# Editing a nanobody against an AMP-binding enzyme

The target was an AMP-binding enzyme from Gammaproteobacteria.

Target sequence: MVKDKKEGFPSSYLTNESSLACQLKIIDGNLWIKSANGCTKFIKGDLDIDDAGFINTGDMVKIEKDRVFFLGRKSGSINVGGNKVMPEKVESVLEQHSYVVMAKVFSKANSVLGSLVACEIVLDQNAKGLPFKEVKREVLSFCKEELQLFEMPALVKVVEAIKINATGKKVRS

Starting nanobody, numbered sequentially rather than by an antibody scheme: EVQLVESGGGLVQAGGSLRLSCVASGIDFDVLDLAWYRQPPGNERDWVATIVLVMVKVADSVKGRFTVSRDNAKNTLYLQMNSLEPEDTATYYCWDESENIWGQGTLVTVSS

This is the structural model for those sequences.
């Protein structure tokens, strides 16, 4: 993966970089990868492989302004009444608000809809003295401008910190 | 503390209508996952309808006859029941699934 100071990676890696060790493509938002020089080892129960030798990574991505951005793991999506919610998208929107330093989004069981969106947020210093109802109202009002209704957090909790595992991913607990 | 208080039950003839109310206090009403359940005499509680945010689902047995709505300014969930049948006789409960909080119930009796 290219490491630079911008989020995502250049979309040119999808079609034009013959010097790369692998090829990349996006199908229906899924990132697929094929090793330029490696054998694809597919055993029943492993990743999906297409006829051209591309392996479905299970990563959802989008292209914006010549760059490919990671949206989240397909397997980590939340089903809200038949609608797919990517926790990472909701976290990104929450973290844009000045009250929120970090957010973790997860599913909350719902007996009819299957799941609802829930979140934990770590507050910025500018919000730590404010009443919780005010903080919640402001953050959710912002989210309404950016999220679909089924993506909106139905539960918001303030926490002191969100754990990060050794791979840099948020720990669900 | 979350509290749910149902009202609007009573005796009604078959084919009639009633509107039930559930007033919520102690929490932010517009993010609740609220439901209506009913318990016919001598039976288990049955799901009737759920509203979460603006999404509504209604049990097949009452689809087209019952409508659920809410008024966030009044912290009130409504169940509009039309074309009532004797089989709709039950105690109707409001339920907050997230907190696992039930109201006291309101009795609806539909006479034939």
């Amino acid at each position: 993966m290219v490491k630079d100071k911008k989020e995502g990676f250049p979309s040119s890696y999808l079609t034009n970089e013959s010097s790369l060790a692998c090829q990349l493509k996006i199908i229906d938002g899924n990132l697929w990868i094929k090793s330029a020089n490696g054998c694809t080892k597919f055993i029943k129960g492993d990743l999906d492989i297409d006829d051209a030798g591309f392996i479905n990574t299970g990563d959802m991505v989008k292209i914006e302004k010549d760059r490919v951005f990671f949206l989240g793991r397909k397997s980590g999506s939340i089903n809200v009444g038949g609608n797919k919610v990517m926790p990472e998208k909701v976290e990104s929107v929450l973290e844009q608000h000045s009250y929120v330093v970090m957010a973790k989004v997860f599913s909350k069981a719902n007996s009819v809809l299957g799941s609802l969106v829930a979140c934990e947020i770590v507050l910025d210093q500018n919000a730590k003295g404010l009443p919780f109802k005010e903080v919640k109202r402001e953050v959710l009002s912002f989210c309404k401008e950016e999220l679909q209704l089924f993506e909106m957090p139905a539960l918001v909790k303030v926490v002191e910190a969100i754990k990060i595992n050794a791979t840099g991913k948020k720990v669900r607990s | 503390e979350v509290q749910l208080v149902e009202s609007g039950g009573g005796l009604v003839q078959a084919g009639g209508s009633l509107r039930l109310s559930c007033v919520a206090s102690g929490i932010d009403f517009d993010v609740l996952d609220l439901a209506w359940y009913r318990q016919p005499p001598g039976n288990e509680r049955d799901w009737v309808a759920t509203i979460v945010l603006v999404m509504v689902k209604v049990a097949d047995s009452v689809k087209g006859r019952f409508t659920v709505s809410r008024d966030n300014a009044k912290n009130t969930l409504y169940l509009q029941m039309n074309s009532l049948e004797p089989e709709d006789t039950a105690t109707y409960y409001c339920w907050d699934e997230s907190e696992n909080i039930w109201g006291q119930g309101t009795l609806v009796t539909v006479s034939s």

All structures and outcomes here were predicted by computer, and none was confirmed by experiment.

## 1. Met55→Arg + Glu97→Tyr

The starting nanobody had no reliable pose, so Met55 in CDR2 and Glu97 in CDR3 had no assignable contacts. Replacing both yielded a binder predicted to grip the target less firmly. Its placement was also uncertain, leaving the loss unexplained, and the start remained the working design.

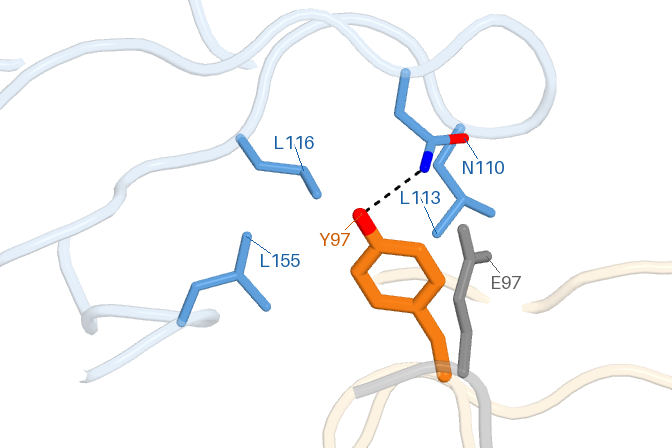
Glu97→Tyr near target Asn110, Leu113 and Leu155, with the old binder laid onto the new pose (old side chain gray, new orange, target residues blue). The close-ups each come from a single predicted structure, whose polar contacts are dashed; the text goes by what most predictions agree on, which may be fewer bonds.

## 2. Glu97→Phe + Ser98→Asn

Neither of these CDR3 neighbours had a known partner. With both edits present, the hold on the target was expected to loosen. No dependable pose emerged to show why, and the pair was dropped.

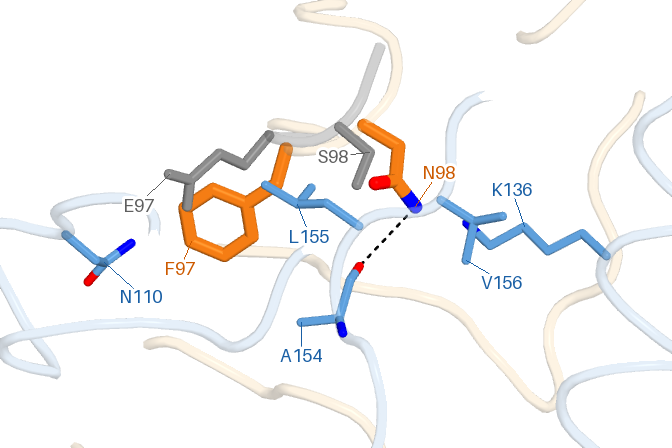
Glu97→Phe + Ser98→Asn near target Asn110, Lys136 and Ala154, with the old binder overlaid on the new pose.

## 3. Leu53→Tyr + Met55→Arg

Two hydrophobic CDR2 residues, still without defined contacts, gave way to an aromatic and a cation. In this variant, predicted recognition of the target was far better, and it became the working design.

A clear pose appeared, with Tyr53 against target Met152 and Ala154. Arg55 rested on target Leu113 and hydrogen-bonded to the backbone of that residue and Ser115. Arginine's several donors suit exposed carbonyls, which probably helped, although the same edit had not rescued design 1 and neither edit was tested alone.

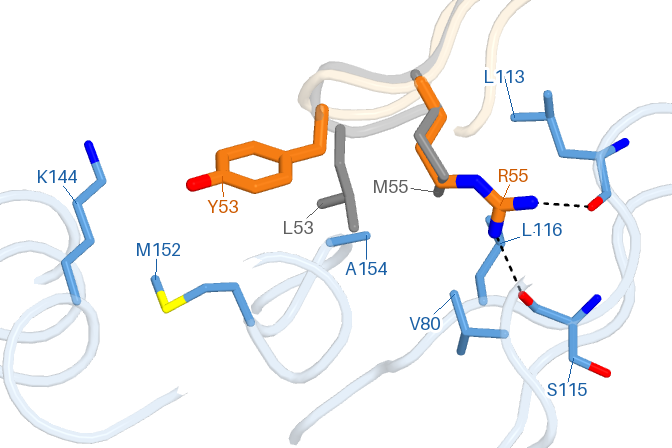
Leu53→Tyr + Met55→Arg near target Leu113, Ser115, Met152 and Ala154, with the old binder overlaid on the new pose.

## 4. Val56→Ile + Glu97→Lys

Val56 in CDR2 grazed target Leu113, while Glu97 hydrogen-bonded to target Asn110 and Ser111. The edits yielded a binder modelled to grip far less firmly than the working design. It had no trustworthy pose, possibly because lysine cannot accept hydrogen bonds as glutamate does.

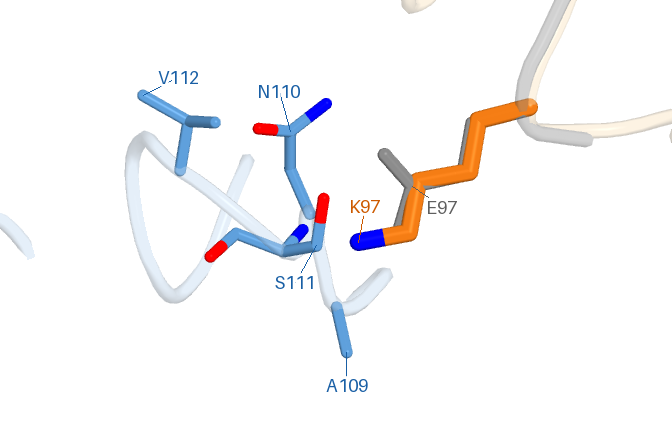
Glu97→Lys near target Asn110 and Ser111, with the variant overlaid on the earlier pose.

## 5. Asp30→Glu + Val31→Phe

In CDR1, Asp30 formed a salt bridge with target Lys136, and Val31 lay against target Lys157. With these edits, the predicted hold tightened, and both were carried forward.

Glu30 bridged to target Lys133 as well as Lys136 and made a backbone-to-backbone hydrogen bond with target Val156. Phe31 spread across target Phe106, Lys108 and Leu155 through Lys157. Elsewhere, binder Asp28 and Val52 gained packing, while Asp33 lost a hydrogen bond to target Asn110. Longer reach and more buried surface plausibly outweighed that loss.

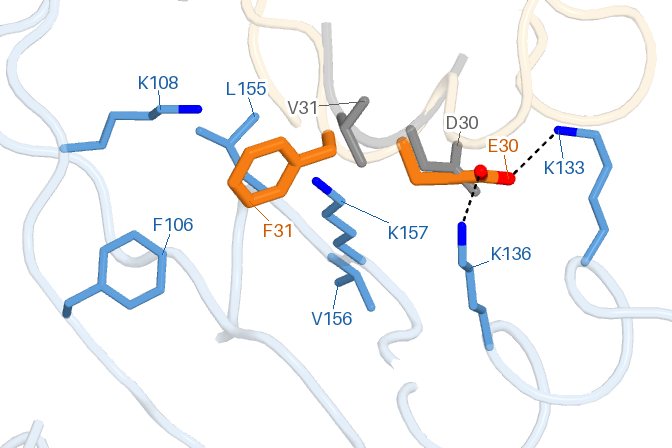
Asp30→Glu + Val31→Phe among target Phe106, Lys133, Lys136 and Lys157.

## 6. Val52→Ala + Tyr53→Leu

Val52 in CDR2 nestled among target Leu113, Leu116, Ala154 and Leu155, and Tyr53 covered target Met152 and Ala154. Computed recognition was far poorer than in the working design. The variant could not be placed reliably, suggesting that this hydrophobic patch needed the bulk of one or both residues.

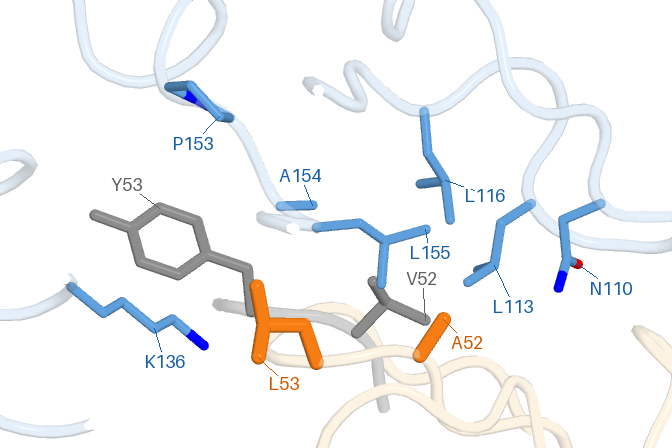
Val52→Ala + Tyr53→Leu beside target Leu113, Leu116, Ala154 and Leu155.

## 7. Asp28→Gly + Ser98→Asn

Asp28 in CDR1 leaned on target Lys157, and Ser98 hydrogen-bonded to target Lys108. Changing them gave a binder expected to grip much less firmly. No convincing pose remained. Glycine may have made CDR1 too flexible, or asparagine may have fitted this arrangement poorly.

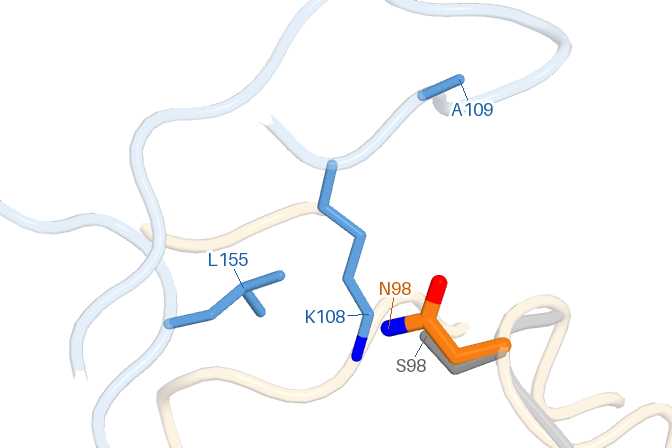
Ser98→Asn near target Lys108, Ala109 and Leu155, with the variant overlaid on the earlier pose.

## 8. Asp28→Ser + Val56→Ile

Asp28 touched target Lys157, whereas Val56 now had no consistent partner. With both replaced, the modelled hold loosened.

Ser28 made no lasting contact, and Ile56 only brushed target Leu113. Binder Phe31 and Ala73 picked up contacts, but Glu30 lost both salt bridges. The cost may therefore have come indirectly, through a disturbance of CDR1.

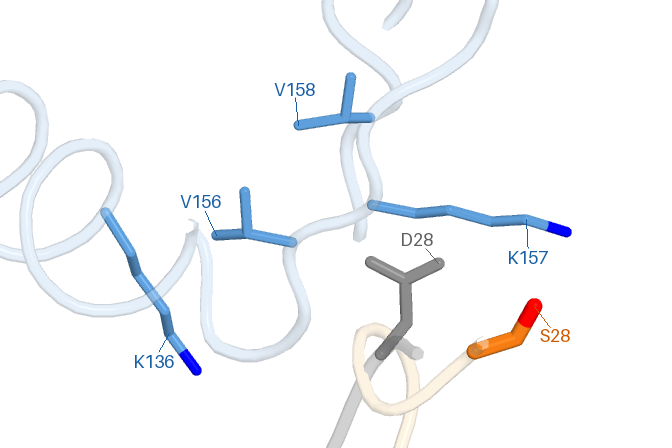
Asp28→Ser near target Lys136, Val156 and Lys157.

## 9. Asp28→Ser + Phe31→Tyr

The same serine edit beside target Lys157 came with a hydroxyl added to Phe31, whose ring lay against target Phe106 and Leu155. Predicted recognition fell far below that of the working design.

The pose shifted, Tyr31 moved to target Leu140 and Met152, and Glu30 again lost its salt bridges. The larger drop than in design 8 hinted that the hydroxyl suited the original site poorly, though it was never tested alone.

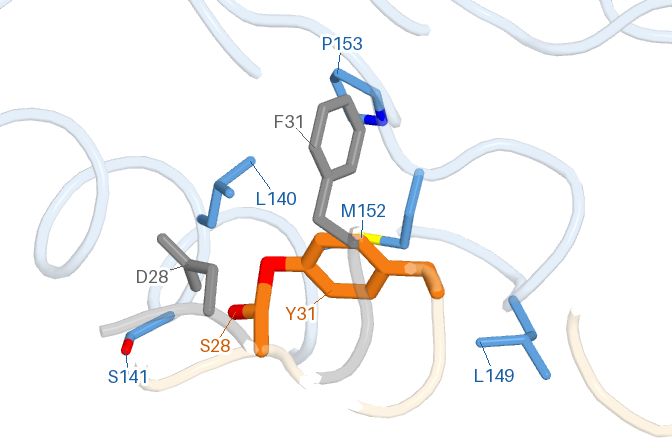
Asp28→Ser + Phe31→Tyr with target Leu140, Ser141 and Met152, the old binder overlaid on the new pose.

## 10. Tyr53→Val + Ser98→Pro

Tyr53 sat on target Met152 and Ala154, and Ser98 bonded to target Lys108. These edits yielded a far weaker predicted grip. The binder's position became uncertain. Valine covers less surface than a ring, while proline removes a hydroxyl and constrains the loop, so either could have been responsible.

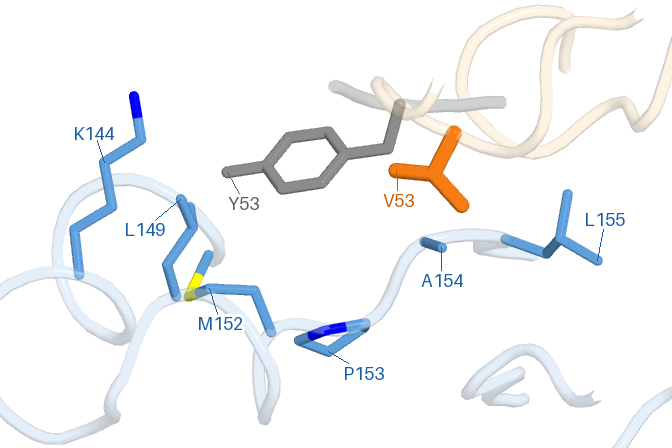
Tyr53→Val near target Leu149, Met152 and Ala154, with the variant overlaid on the earlier pose.

## 11. Phe31→Leu + Leu32→Ile + Arg55→Phe

Phe31 occupied the patch around target Phe106, its CDR1 neighbour Leu32 skimmed target Leu155, and Arg55 bonded to the target backbone. With all three edits, the hold was computed to loosen greatly.

The binder docked differently, with Leu31 disengaged and Ile32 against target Ala154. Phe55 still met target Leu113 but could not donate hydrogen bonds. Losing two anchors together was the likely cause.

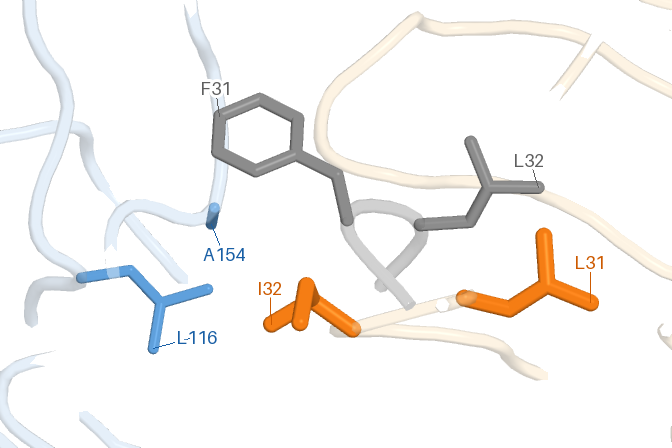
Phe31→Leu + Leu32→Ile with target Leu116 and Ala154, the old binder overlaid on the new pose.

## 12. Leu32→Asp + Val58→Tyr

Leu32 had only glancing contact with target Leu155, and Val58 in CDR2 had no stable partner. Modelled recognition was much poorer in this variant, which lacked a credible pose. Such sparse contacts explained little, although a charge beside a target leucine may have been costly.

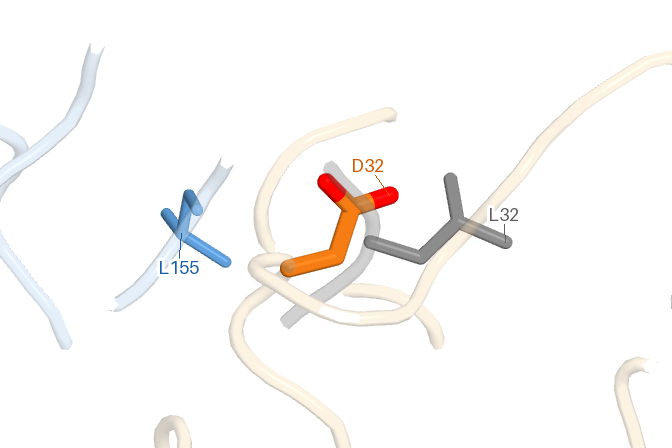
Leu32→Asp near target Leu155, with the variant overlaid on the earlier pose.

## 13. Asp33→Ile + Arg55→Lys

Asp33 in CDR1 lightly touched target Ala109, Asn110, Leu116 and Leu155, while Arg55 held the backbone of target Leu113 and Ser115. The resulting binder was predicted to grip far less firmly. It found no settled pose. Lysine kept the charge but lacked arginine's flat array of donors, which may have been what the target loop required.

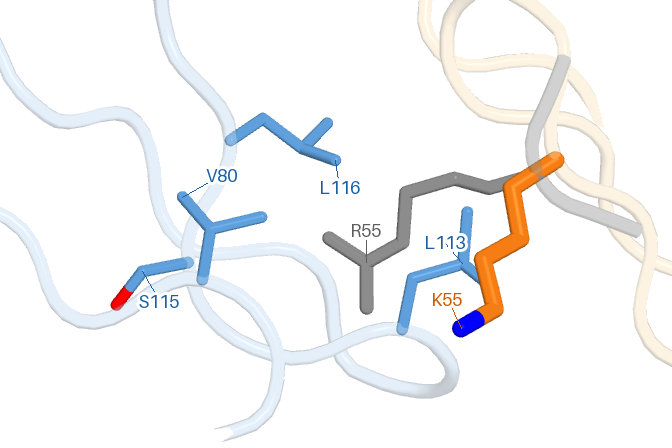
Arg55→Lys near target Val80, Leu113 and Ser115, with the variant overlaid on the earlier pose.

## 14. Leu32→Val + Val54→Gln + Trp95→Ser

Val54 in CDR2 rested on target Leu149, while Leu32 and the CDR3 residue Trp95 just reached target Leu155 and Ser111, respectively. With these edits, the expected hold loosened sharply.

In a different pose, Val32 met target Ala154, and neither Gln54 nor Ser95 engaged. Removing the bulky tryptophan might have unsettled the binder's own loops, but the contacts did not single out a cause.

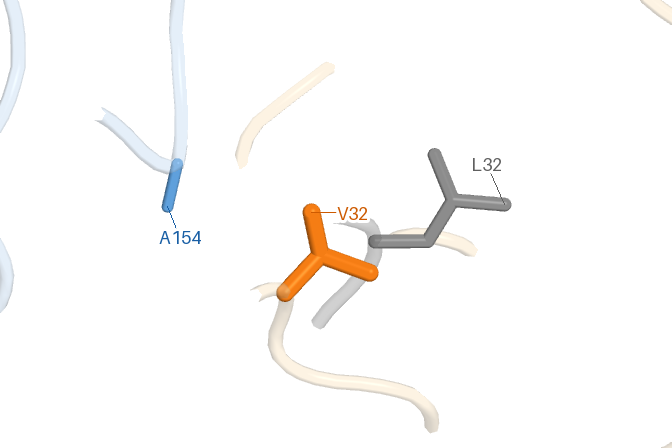
Leu32→Val near target Ala154, with the old binder overlaid on the new pose.

## 15. Phe29→Ile + Phe31→Asn + Arg55→Leu

Phe29 in CDR1 grazed target Lys133, Phe31 covered the target's Phe106 patch, and Arg55 bonded to its Leu113 loop. Predicted recognition was far poorer than in the working design.

Ile29 had no steady partner, Asn31 hydrogen-bonded to target Lys136, and Leu55 kept only the packing on target Leu113. Glu30 also lost its bridge to target Lys133. The new polar contacts apparently could not repay the lost ring packing and arginine bonds.

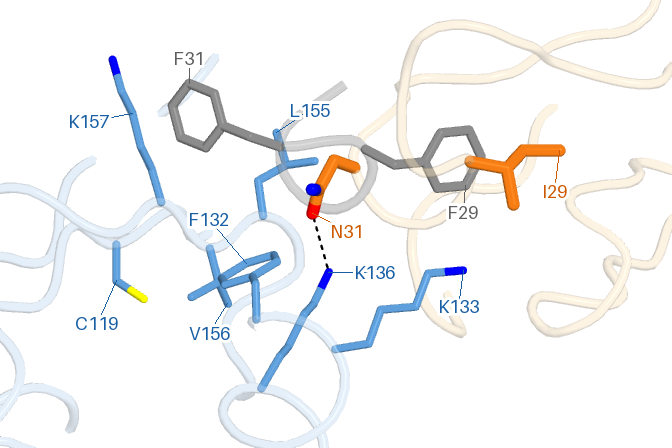
Phe29→Ile + Phe31→Asn among target Lys133, Lys136, Leu155 and Lys157.

## 16. Asp33→Ile + Lys57→Glu

Asp33 sat at the fringe of target Leu116 and Leu155, and Lys57 in CDR2 lay along target Val112 and Leu113. The edits yielded a binder predicted to grip more firmly, which became the working design.

The pose shifted, with Ile33 against target Ala154 and Leu155, while Glu57 kept lysine's partners. Binder Ile27 and Asp28 moved onto target Lys133, whose bridge to Glu30 was lost. Isoleucine plausibly suited the nonpolar patch, and glutamate may have complemented a lysine-rich target. Ile33 had also appeared in design 13, casting further suspicion on Lys55 there.

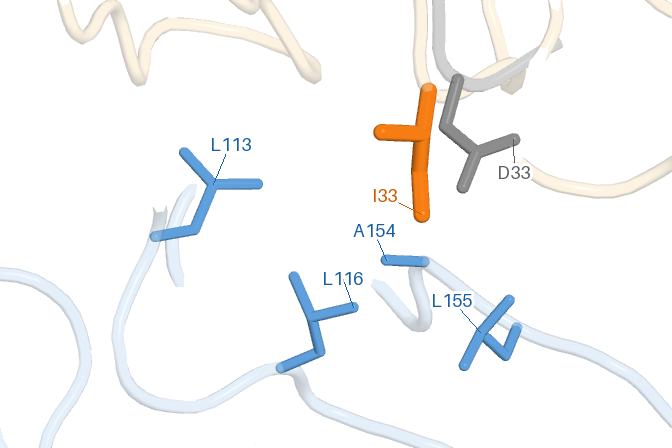
Asp33→Ile near target Leu116, Ala154 and Leu155, with the old binder overlaid on the new pose.

## 17. Arg55→Met + Glu99→Asn

Arg55 now touched target Val80 in addition to making its backbone bonds, and Glu99 in CDR3 formed a salt bridge with target Lys133. With both edits present, the computed hold loosened drastically. No reliable pose survived, probably because methionine could not supply those hydrogen bonds, nor asparagine the charge.

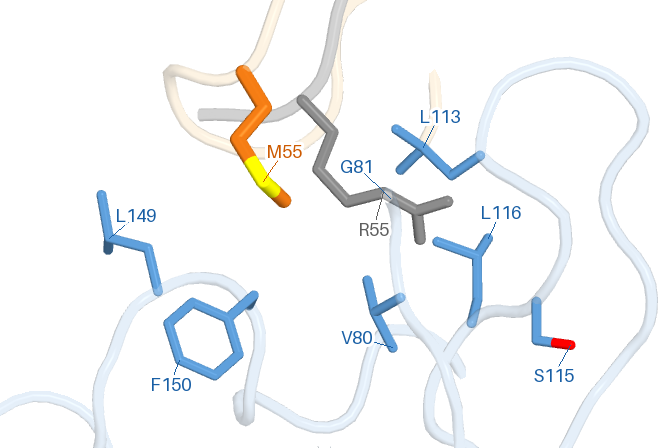
Arg55→Met near target Val80, Leu113 and Ser115.

## 18. Leu32→Asn + Val54→Asn + Ser98→Asn

Leu32 now brushed target Lys136, Val54 lay on target Leu149, and Ser98 scarcely reached target Ala154. In this variant, predicted recognition improved over the working design, and all three edits were kept.

Asn32 hydrogen-bonded to target Lys136 and Asn98 to the backbone of target Ala154, while Asn54 stayed on Leu149. Binder Asp28 exchanged its lysine contacts for a salt bridge with target Arg137. Turning marginal contacts into hydrogen bonds was the likely benefit. Asn98 had featured in two losing designs, so its value may have depended on the pose or the accompanying edits.

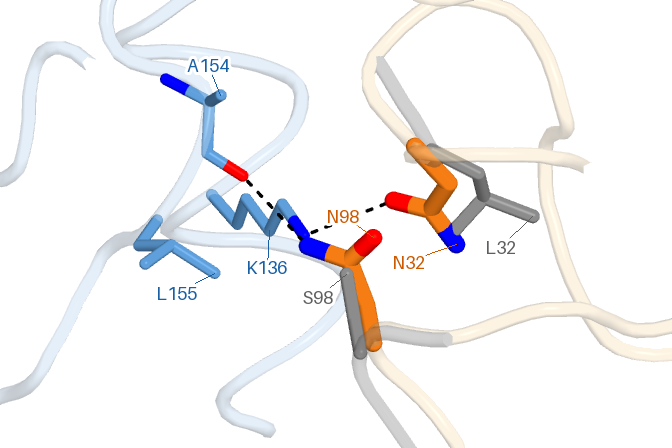
Leu32→Asn + Ser98→Asn near target Lys136, Ala154 and Leu155.

## What the predictions favored

Design 18 was the best overall, with predicted binding far stronger than at the start.

Its sequence: EVQLVESGGGLVQAGGSLRLSCVASGIDFEFNILAWYRQPPGNERDWVATIVYNRVEVADSVKGRFTVSRDNAKNTLYLQMNSLEPEDTATYYCWDENENIWGQGTLVTVSS

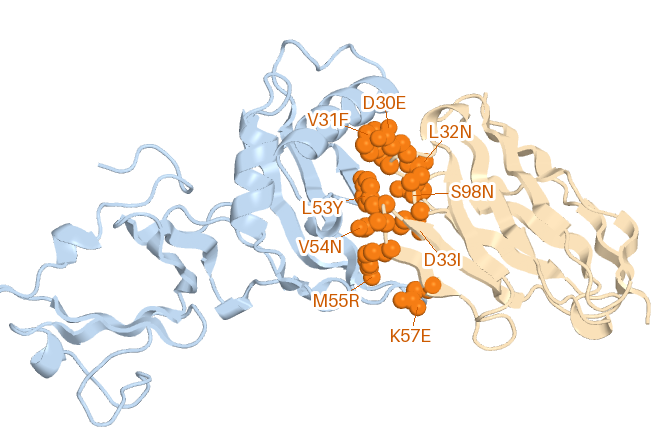
The whole final complex, with the target pale blue, the binder pale orange and side chains that differ from the start as orange spheres.

The predictions favored a CDR2 with arginine at 55, bonding to the backbone of target Leu113 and Ser115, and tyrosine at 53, covering target Leu149, Met152 and Pro153. Binder Trp47, Thr50, Val52 and Glu57 packed around target Val112 and Leu113, and a nonpolar Ile33 met target Ala154. Phenylalanine was preferred at 31, although it ended on a new patch formed by target Arg137, Leu140, Ser141 and Met152.

Around that core, the models favored acids facing the target's basic helix, with Asp28 paired to its Arg137 and Glu30 to its Lys144. Polar side chains at binder positions 32, 97 and 98 supplied hydrogen bonds to target Lys136, Asn110 and the Ala154 backbone, respectively.

The predictions disfavored replacing Arg55, even with lysine, exchanging Phe31, shrinking Val52 or Tyr53, and removing the acids at 28, 97 or 99. Because every edit came with others, these preferences rested on combinations, with the most repeated support for keeping Arg55.